# Antibody Fv variants against an Acinetobacter HPt domain protein

The target was an HPt domain-containing protein from the Acinetobacter calcoaceticus/baumannii complex.

Target sequence (residues written without a prefix): MYKDFIINQIESSIKNMEDALSLDSKFNQQRQLNETMHYAKGLVTGLGLANVIDLNEYKMYIEDISDQHSALLEKIASNVLGKV

Starting Fv (heavy H: and light L:, each numbered sequentially): VH: QVQLVQSGAEVKKPGSSVKVSCKASGYSITFRYMHWVRQAPGQGLEWIGWIYHSIDHIEYNEKFKGKATITADESTNTAYMELSSLRSEDTAVYYCARGGMESDSRYWGQGTLVTVSS VL: DIQMTQSPSTLSASVGDRVTITCRSSQSIYSSDVITTLEWYQQKPGKAPKLLIYKASNLASGVPARFSGSGSGTEFTLTISSLQPDDFATYYCFQWNFYSATFGQGTKVEVK

Predicted starting complex, target first:
């Protein structure tokens, strides 16, 4: 039961990195992206240190965060970036 | 562990369409790239496209634009690739593959044979 | 789109040989404007491809140390330092970025 809640919190933190796309400048978008990335990494690292998630789960979530960051950074930089 | 299980083999007539499914387990498809790749008999690997579902970012090989449609369904953790206007040269094994630019692992579906014959 | 050309198309080798496969891109993969990755795959008949090398030179999880990748710009190499019986297969390079991806045409490594 509480494991499902924890997984939902982790996945929400990764999804919330997308909120950066709603901001009005590339500078603000990149700043928000980095802040939400660090929050997600901090959450996953804390849960790993507390043994709430195991090492394989920790590695998986760190990779998810990294892929999300790379995808969003490219979207912010792209001239195909249209609207929020 | 991570598994990608594809739908079964299909025999199709020219002009029809096929939709191949790729059900993932052991991870969420939302935050990982899913590639679609085909291999015709005796031929090399050919990239069809990929989806990054979190932001609905889909890219296609130019050869397949207008012919292939890649989608995903988070609720079933399943990716799909539909190929329309089938011709005999579309006869191939179709693979889904999980990738990520920072990942040291790749996982491939078992492949789906699509045979197009009159 | 970037084109990837492998050489040789077929390579005959014996167990213990050092094997080198080359992949050339039509334009620099690591130009400053787009994040790109270069991968090497092994495929045996009737099987899905298996990742060997990612990001040009990084050994994938569970892959023997006899495999190595190198290169930059437009030329990349896969090396097998001492060929083993399990290594007779077809090898593909693959590049991809946020906009496109391309396989090389493949290199078959077969028994001499």
């Amino acid at each position: 039961m509480y494991k499902d809640f924890i997984i939902n919190q982790i996945e929400s933190s990764i999804k919330n990195m997308e909120d950066a796309l709603s901001l009005d400048s590339k500078f603000n978008q990149q700043r928000q992206l980095n802040e939400t990335m660090h929050y997600a990494k901090g959450l996953v690292t804390g849960l790993g240190l507390a043994n709430v998630i195991d090492l394989n789960e920790y590695k998986m979530y760190i990779e998810d965060i990294s892929d999300q960051h790379s995808a969003l950074l490219e979207k912010i930089a792209s001239n195909v970036l249209g609207k929020v | 562990q991570v598994q990608l299980v594809q739908s079964g083999a299909e025999v199709k007539k020219p002009g029809s369409s096929v939709k191949v499914s790729c059900k993932a387990s052991g991870y969420s498809i939302t935050f990982r790239y899913m590639h679609w790749v085909r291999q015709a008999p005796g031929q090399g690997l050919e990239w069809i496209g990929w989806i990054y579902h979190s932001i609905d970012h889909i890219e296609y090989n130019e050869k397949f634009k207008g012919k292939a449609t890649i989608t995903a369904d988070e609720s079933t953790n399943t990716a799909y690739m539909e190929l329309s206007s089938l011709r005999s040269e579309d006869t191939a094994v179709y693979y889904c593959a999980r990738g990520g630019m920072e990942s040291d692992s790749r996982y491939w579906g078992q492949g789906t044979l699509v045979t197009v014959s009159s | 789109d970037i084109q990837m050309t492998q050489s040789p198309s077929t390579l005959s080798a014996s167990v213990g040989d050092r094997v080198t496969i080359t992949c050339r891109s039509s334009q620099s993969i690591y130009s400053s404007d787009v994040i790109t990755t270069l991968e090497w795959y092994q495929q045996k008949p009737g099987k899905a491809p298996k990742l060997l090398i990612y990001k040009a030179s990084n050994l994938a999880s569970g892959v023997p140390a006899r495999f190595s990748g190198s290169g930059s710009g437009t030329e990349f190499t896969l090396t097998i330092s001492s060929l083993q019986p399990d290594d007779f297969a077809t090898y593909y390079c693959f590049q991809w970025n946020f906009y496109s991806a391309t396989f090389g045409q493949g290199t078959k490594v077969e028994v001499k």

All structures and effects on binding were computed, not measured.

## CDR-H3 and the light chain along S66 to E74

The first variant put H:G99→D and H:E102→Q into the starting design, where H:G99 grazed D67 and H:E102 grazed S66 and D67. It ranked worse. No reliable pose emerged, though an added carboxylate near D67 may have been repelled.

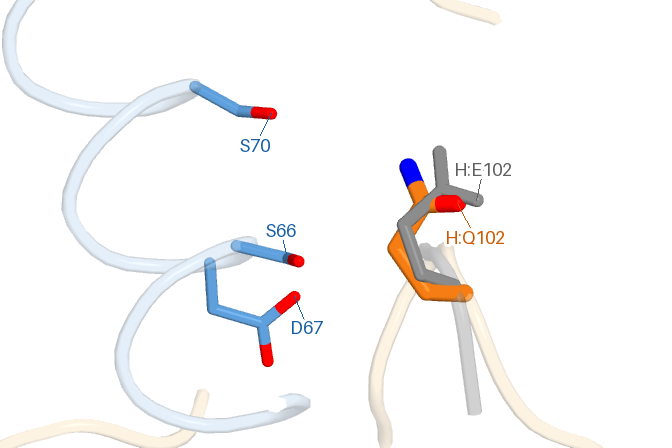
H:E102→Q near S66, D67 and S70, with the old side chain gray, the new one orange and target residues blue. In every panel, a dashed line is a polar contact in that particular model; only those that persist from model to model count as bonds in the text.

H:Y27→S and H:E102→N, also made in the starting design, replaced residues lightly touching M60 and S66/D67, respectively. The pair was predicted to be beneficial and became the best design so far. H:S27 remained peripheral, while H:N102 hydrogen-bonded to S66 and S70, and H:S103 and H:S105 gained contact with E63. A short, neutral amide probably suited this acidic, serine-lined patch, although neither mutation was tested alone.

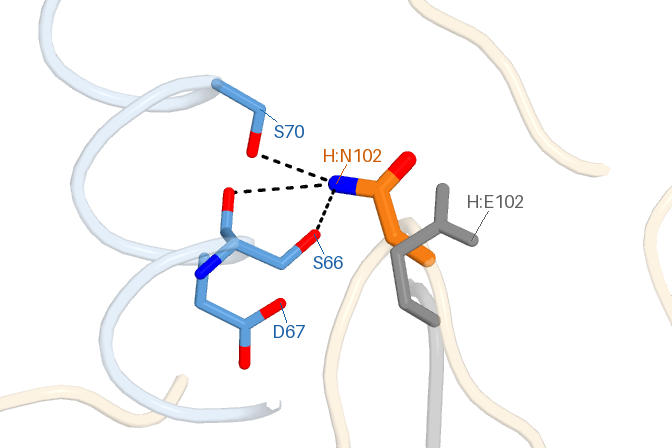
H:E102→N beside S66, D67 and S70.

Next came L:I35→E and L:Y99→F. The isoleucine had rested against S70 and E74, its backbone hydrogen-bonding to E74, and the tyrosine lay against S78. The calculation disfavored this variant. L:E35 hydrogen-bonded to S70 but left E74, perhaps through charge repulsion, and L:F99 made no lasting contact.

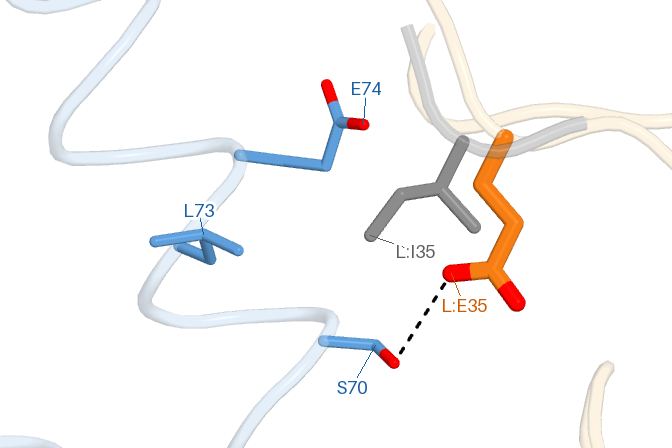
L:I35→E near S70, L73 and E74.

H:S103→G removed a side chain lying against E63, while L:V34→Y enlarged one that just reached E74. This variant ranked far better and was carried forward. L:Y34 settled against S70, H:R32 gained a salt bridge to E11, and H:R98 met M60, though H:F31 lost contact with D64 and Q68. The ring's added surface, the glycine's flexibility or both may have improved the fit.

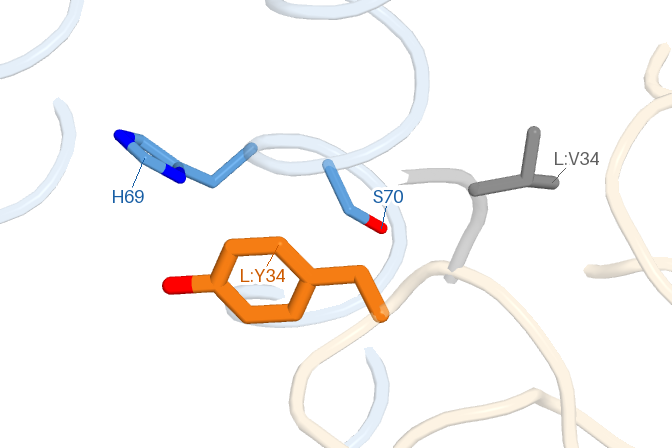
L:V34→Y near H69 and S70, with the old binder laid onto the new pose.

## CDR-H1 and CDR-H2 from E11 to A71

H:R32→K and H:Y52→M altered an arginine that formed salt bridges with E11 and D64 and a tyrosine that hydrogen-bonded to Q68 and covered A71. By the model, the result was much less likely to bind. Lysine retained D64 but not E11, and methionine touched Q68 without a hydrogen bond. Arginine's broad charged group was probably better at spanning the two acids.

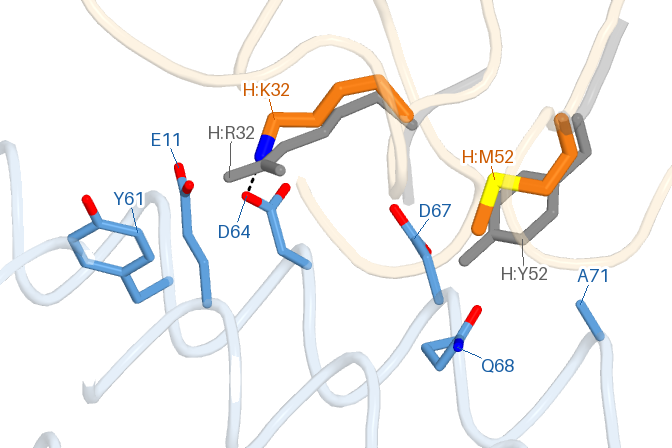
H:R32→K and H:Y52→M among E11, Y61, D64, D67, Q68 and A71.

H:S28→T and H:T30→Y changed a serine that brushed E11 and a threonine with no stable contact. Together they were predicted to be neutral and were not kept. H:T28 engaged E11, and H:Y30 lay across K15 and E18, hydrogen-bonding to the latter. Lost packing of H:R32 on D64 and H:R98 on M60 may have offset these gains.

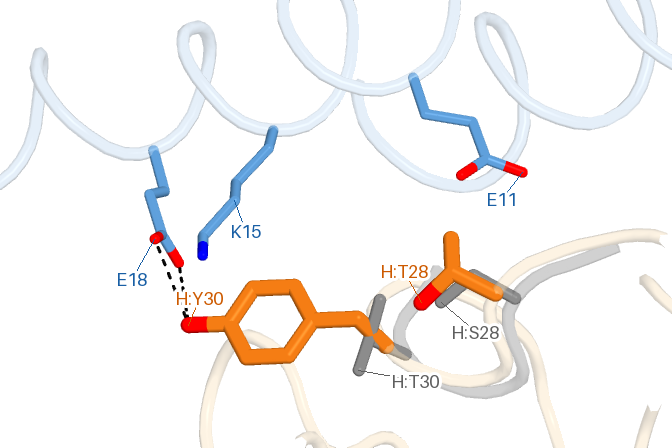
H:S28→T and H:T30→Y beside E11, K15 and E18.

In the variant with H:F31→Y and H:S54→Q, the original phenylalanine had sat against I14 and K15, and the serine had hydrogen-bonded to E18 and Q68. The prediction was for weaker binding. Both replacements preserved those contacts, and H:Q54 also reached the K15 backbone. Apart from H:R98 leaving M60, the contacts offered little explanation.

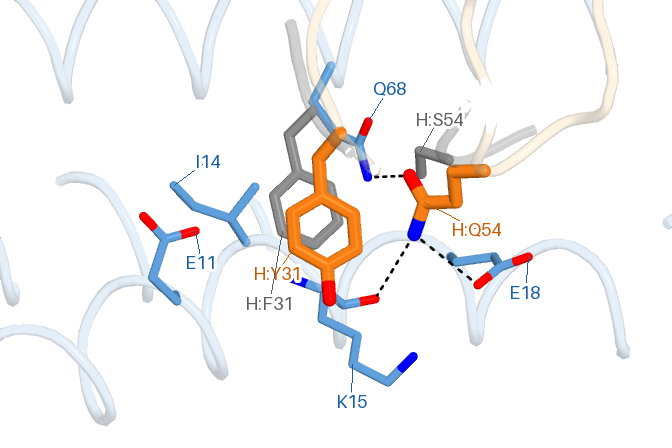
H:F31→Y and H:S54→Q with E11, I14, K15, E18 and Q68.

## The surface around D67, Q68 and E74

H:Y33→R and L:Y99→F replaced one tyrosine resting on D67 and another now hydrogen-bonded to E74. The calculation strongly disfavored the pair. The pose shifted, H:R33 formed no salt bridge with D67, and L:F99 touched S78 instead of E74. Bonds from H:R32 to E11 and from the H:N102 backbone to D67 also disappeared. A positive charge near an acid apparently did not compensate for the disturbance.

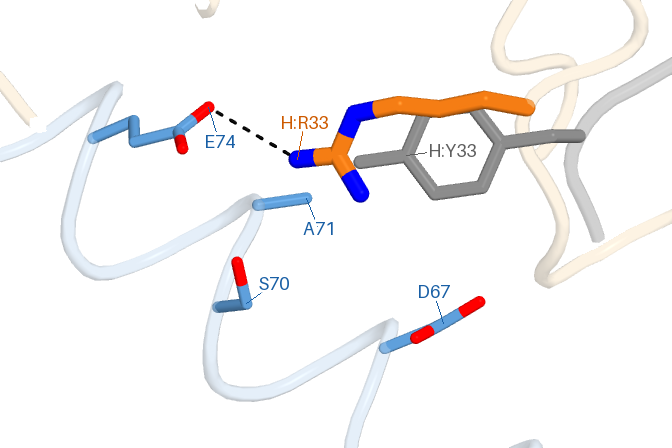
H:Y33→R near D67, S70, A71 and E74.

H:S54→H and L:Y99→K exchanged the hydrogen-bond partners of E18/Q68 and E74, respectively. This variant was predicted to bind far more weakly. Histidine kept the serine's bonds and added packing, while lysine found no steady partner despite its complementary charge. Losing the tyrosine's contact was a plausible cause, as was crowding by histidine.

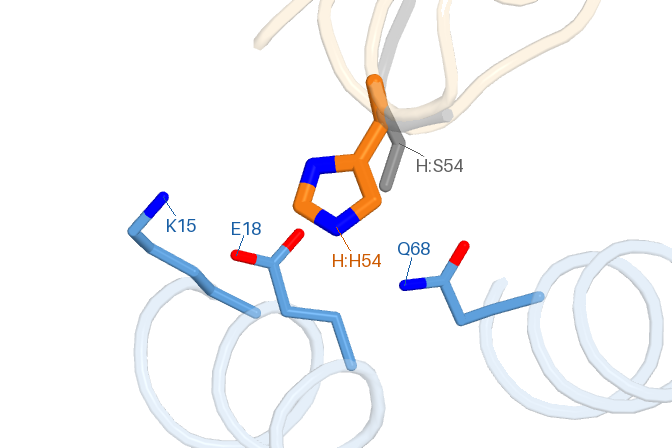
H:S54→H beside K15, E18 and Q68.

H:Y52→L removed the ring that contacted Q68 and A71, and H:N102→E removed the amide bonded to S66, D67 and S70. The combination ranked far worse. Leucine scarcely reached the target, while glutamate kept bonds to S70 and D67 but placed its negative charge beside D67. Repulsion and the missing tyrosine probably both contributed.

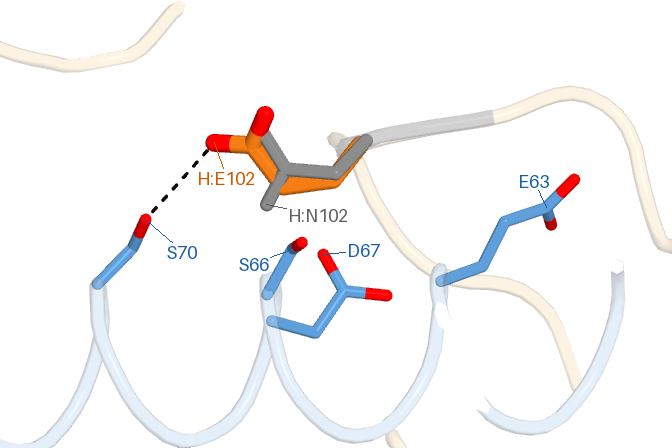
H:N102→E near E63, S66, D67 and S70.

## CDR-H1 at K15 and E18, and nearby loops

H:T30→Y was tried again, now with H:Y33→F. The threonine had no steady contact, and H:Y33 rested on D67. The model judged this variant more likely to bind, making it the best design so far. H:Y30 again covered K15 and hydrogen-bonded to E18, while H:F33 only skimmed D67. The added tyrosine plausibly helped, but given its earlier neutral pairing, the benefit seemed to depend on the accompanying mutation.

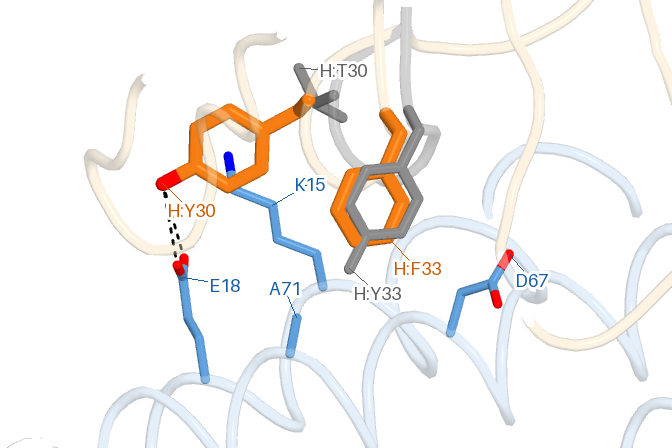
H:T30→Y and H:Y33→F with K15, E18, D67 and A71.

H:Y30→S and H:N102→E then took away the ring on K15 and E18 and the amide at S66, D67 and S70. They were predicted to be strongly deleterious. No dependable pose was obtained, but the result was consistent with the earlier indication that an acid fitted poorly beside D67.

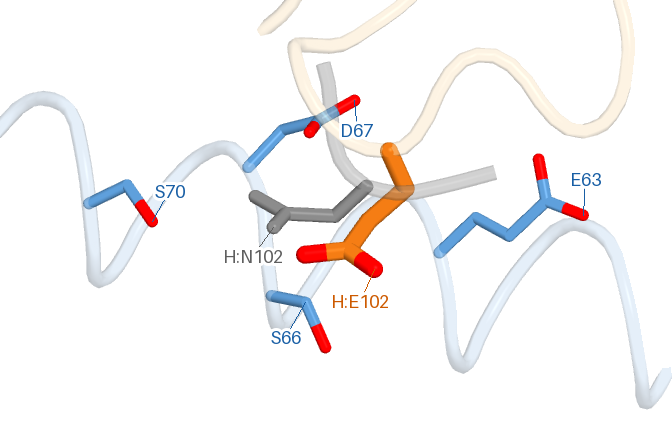
H:N102→E near E63, S66, D67 and S70, with the variant laid onto the earlier design's pose.

## The CDR-H3 backbone and surrounding positions

H:G100→P and L:F98→L changed a glycine grazing D67 and a ring spread over S70, A71 and E74. Predicted binding was much weaker. Proline met E63, leucine retained only E74, H:R98 lost its salt bridge to D64, and H:N102 left S66. Proline's rigid backbone may have distorted the loop, while leucine covered less of the helix.

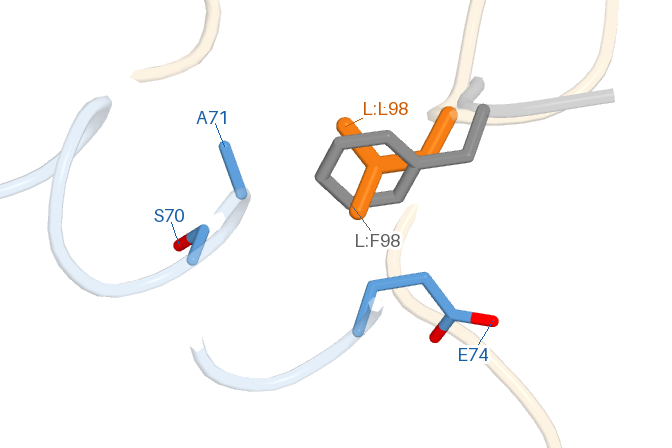
L:F98→L beside S70, A71 and E74.

H:D56→G affected a residue with no lasting target contact, and H:G103→S restored serine where glycine had just touched E63. The variant ranked worse. H:G56 made no steady contact either. H:S103 hydrogen-bonded to E63, but bonds were lost from H:Y30 to E18, H:Y52 to the Q68 backbone and the H:S105 backbone to E63. Both comparisons at H:103 thus pointed toward glycine, though neither isolated it.

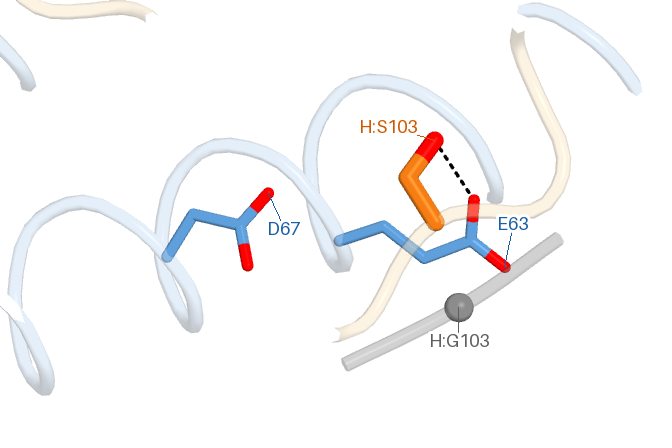
H:G103→S near E63 and D67.

H:S27→G and H:M101→L replaced a serine at the edge of E11 and a methionine whose backbone hydrogen-bonded to D67. By the model, binding became far less likely. There was no trustworthy pose to explain why, although either mutation could have altered loop shape.

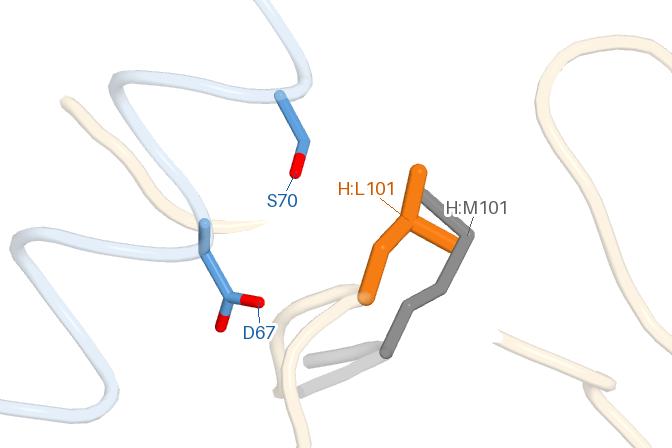
H:M101→L near D67 and S70, with the variant laid onto the earlier design's pose.

## The resulting interface

The best design overall carried H:Y27→S, H:T30→Y, H:Y33→F, H:E102→N, H:S103→G and L:V34→Y. It ranked far better than the start and had a confidently predicted interface.

Final sequences: VH: QVQLVQSGAEVKKPGSSVKVSCKASGSSIYFRFMHWVRQAPGQGLEWIGWIYHSIDHIEYNEKFKGKATITADESTNTAYMELSSLRSEDTAVYYCARGGMNGDSRYWGQGTLVTVSS VL: DIQMTQSPSTLSASVGDRVTITCRSSQSIYSSDYITTLEWYQQKPGKAPKLLIYKASNLASGVPARFSGSGSGTEFTLTISSLQPDDFATYYCFQWNFYSATFGQGTKVEVK

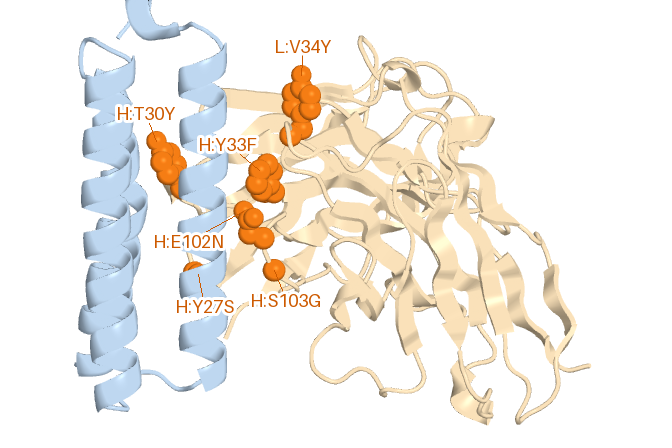
The whole final complex, with the target pale blue, the binder pale orange and side chains that differ from the start as orange spheres.

Although mutations were only tested in pairs, the predictions favored a binder that met this acidic, helical surface with well-placed positive charges, small polar groups and aromatic rings. H:R32 bridged E11 and D64, supported by H:R98 at D64. A neutral asparagine at H:102 bonded to S66, D67 and S70, with glycine preferred on either side at H:100 and H:103. The small H:S54 linked E18 and Q68.

Aromatics were favored at H:Y30 for K15 and E18, H:F31 for I14 and K15, H:Y52 for Q68 and A71, and L:F98 for S70, A71 and E74. L:Y99 supplied a hydrogen bond to E74, and every variant that replaced it ranked worse.

The predictions argued against adding acids near D67 or E74, replacing the contacting rings with aliphatic side chains, enlarging H:54 or putting proline at H:100. They also gave no support to adding positive charge simply because an acid was nearby, as at H:33 and L:99.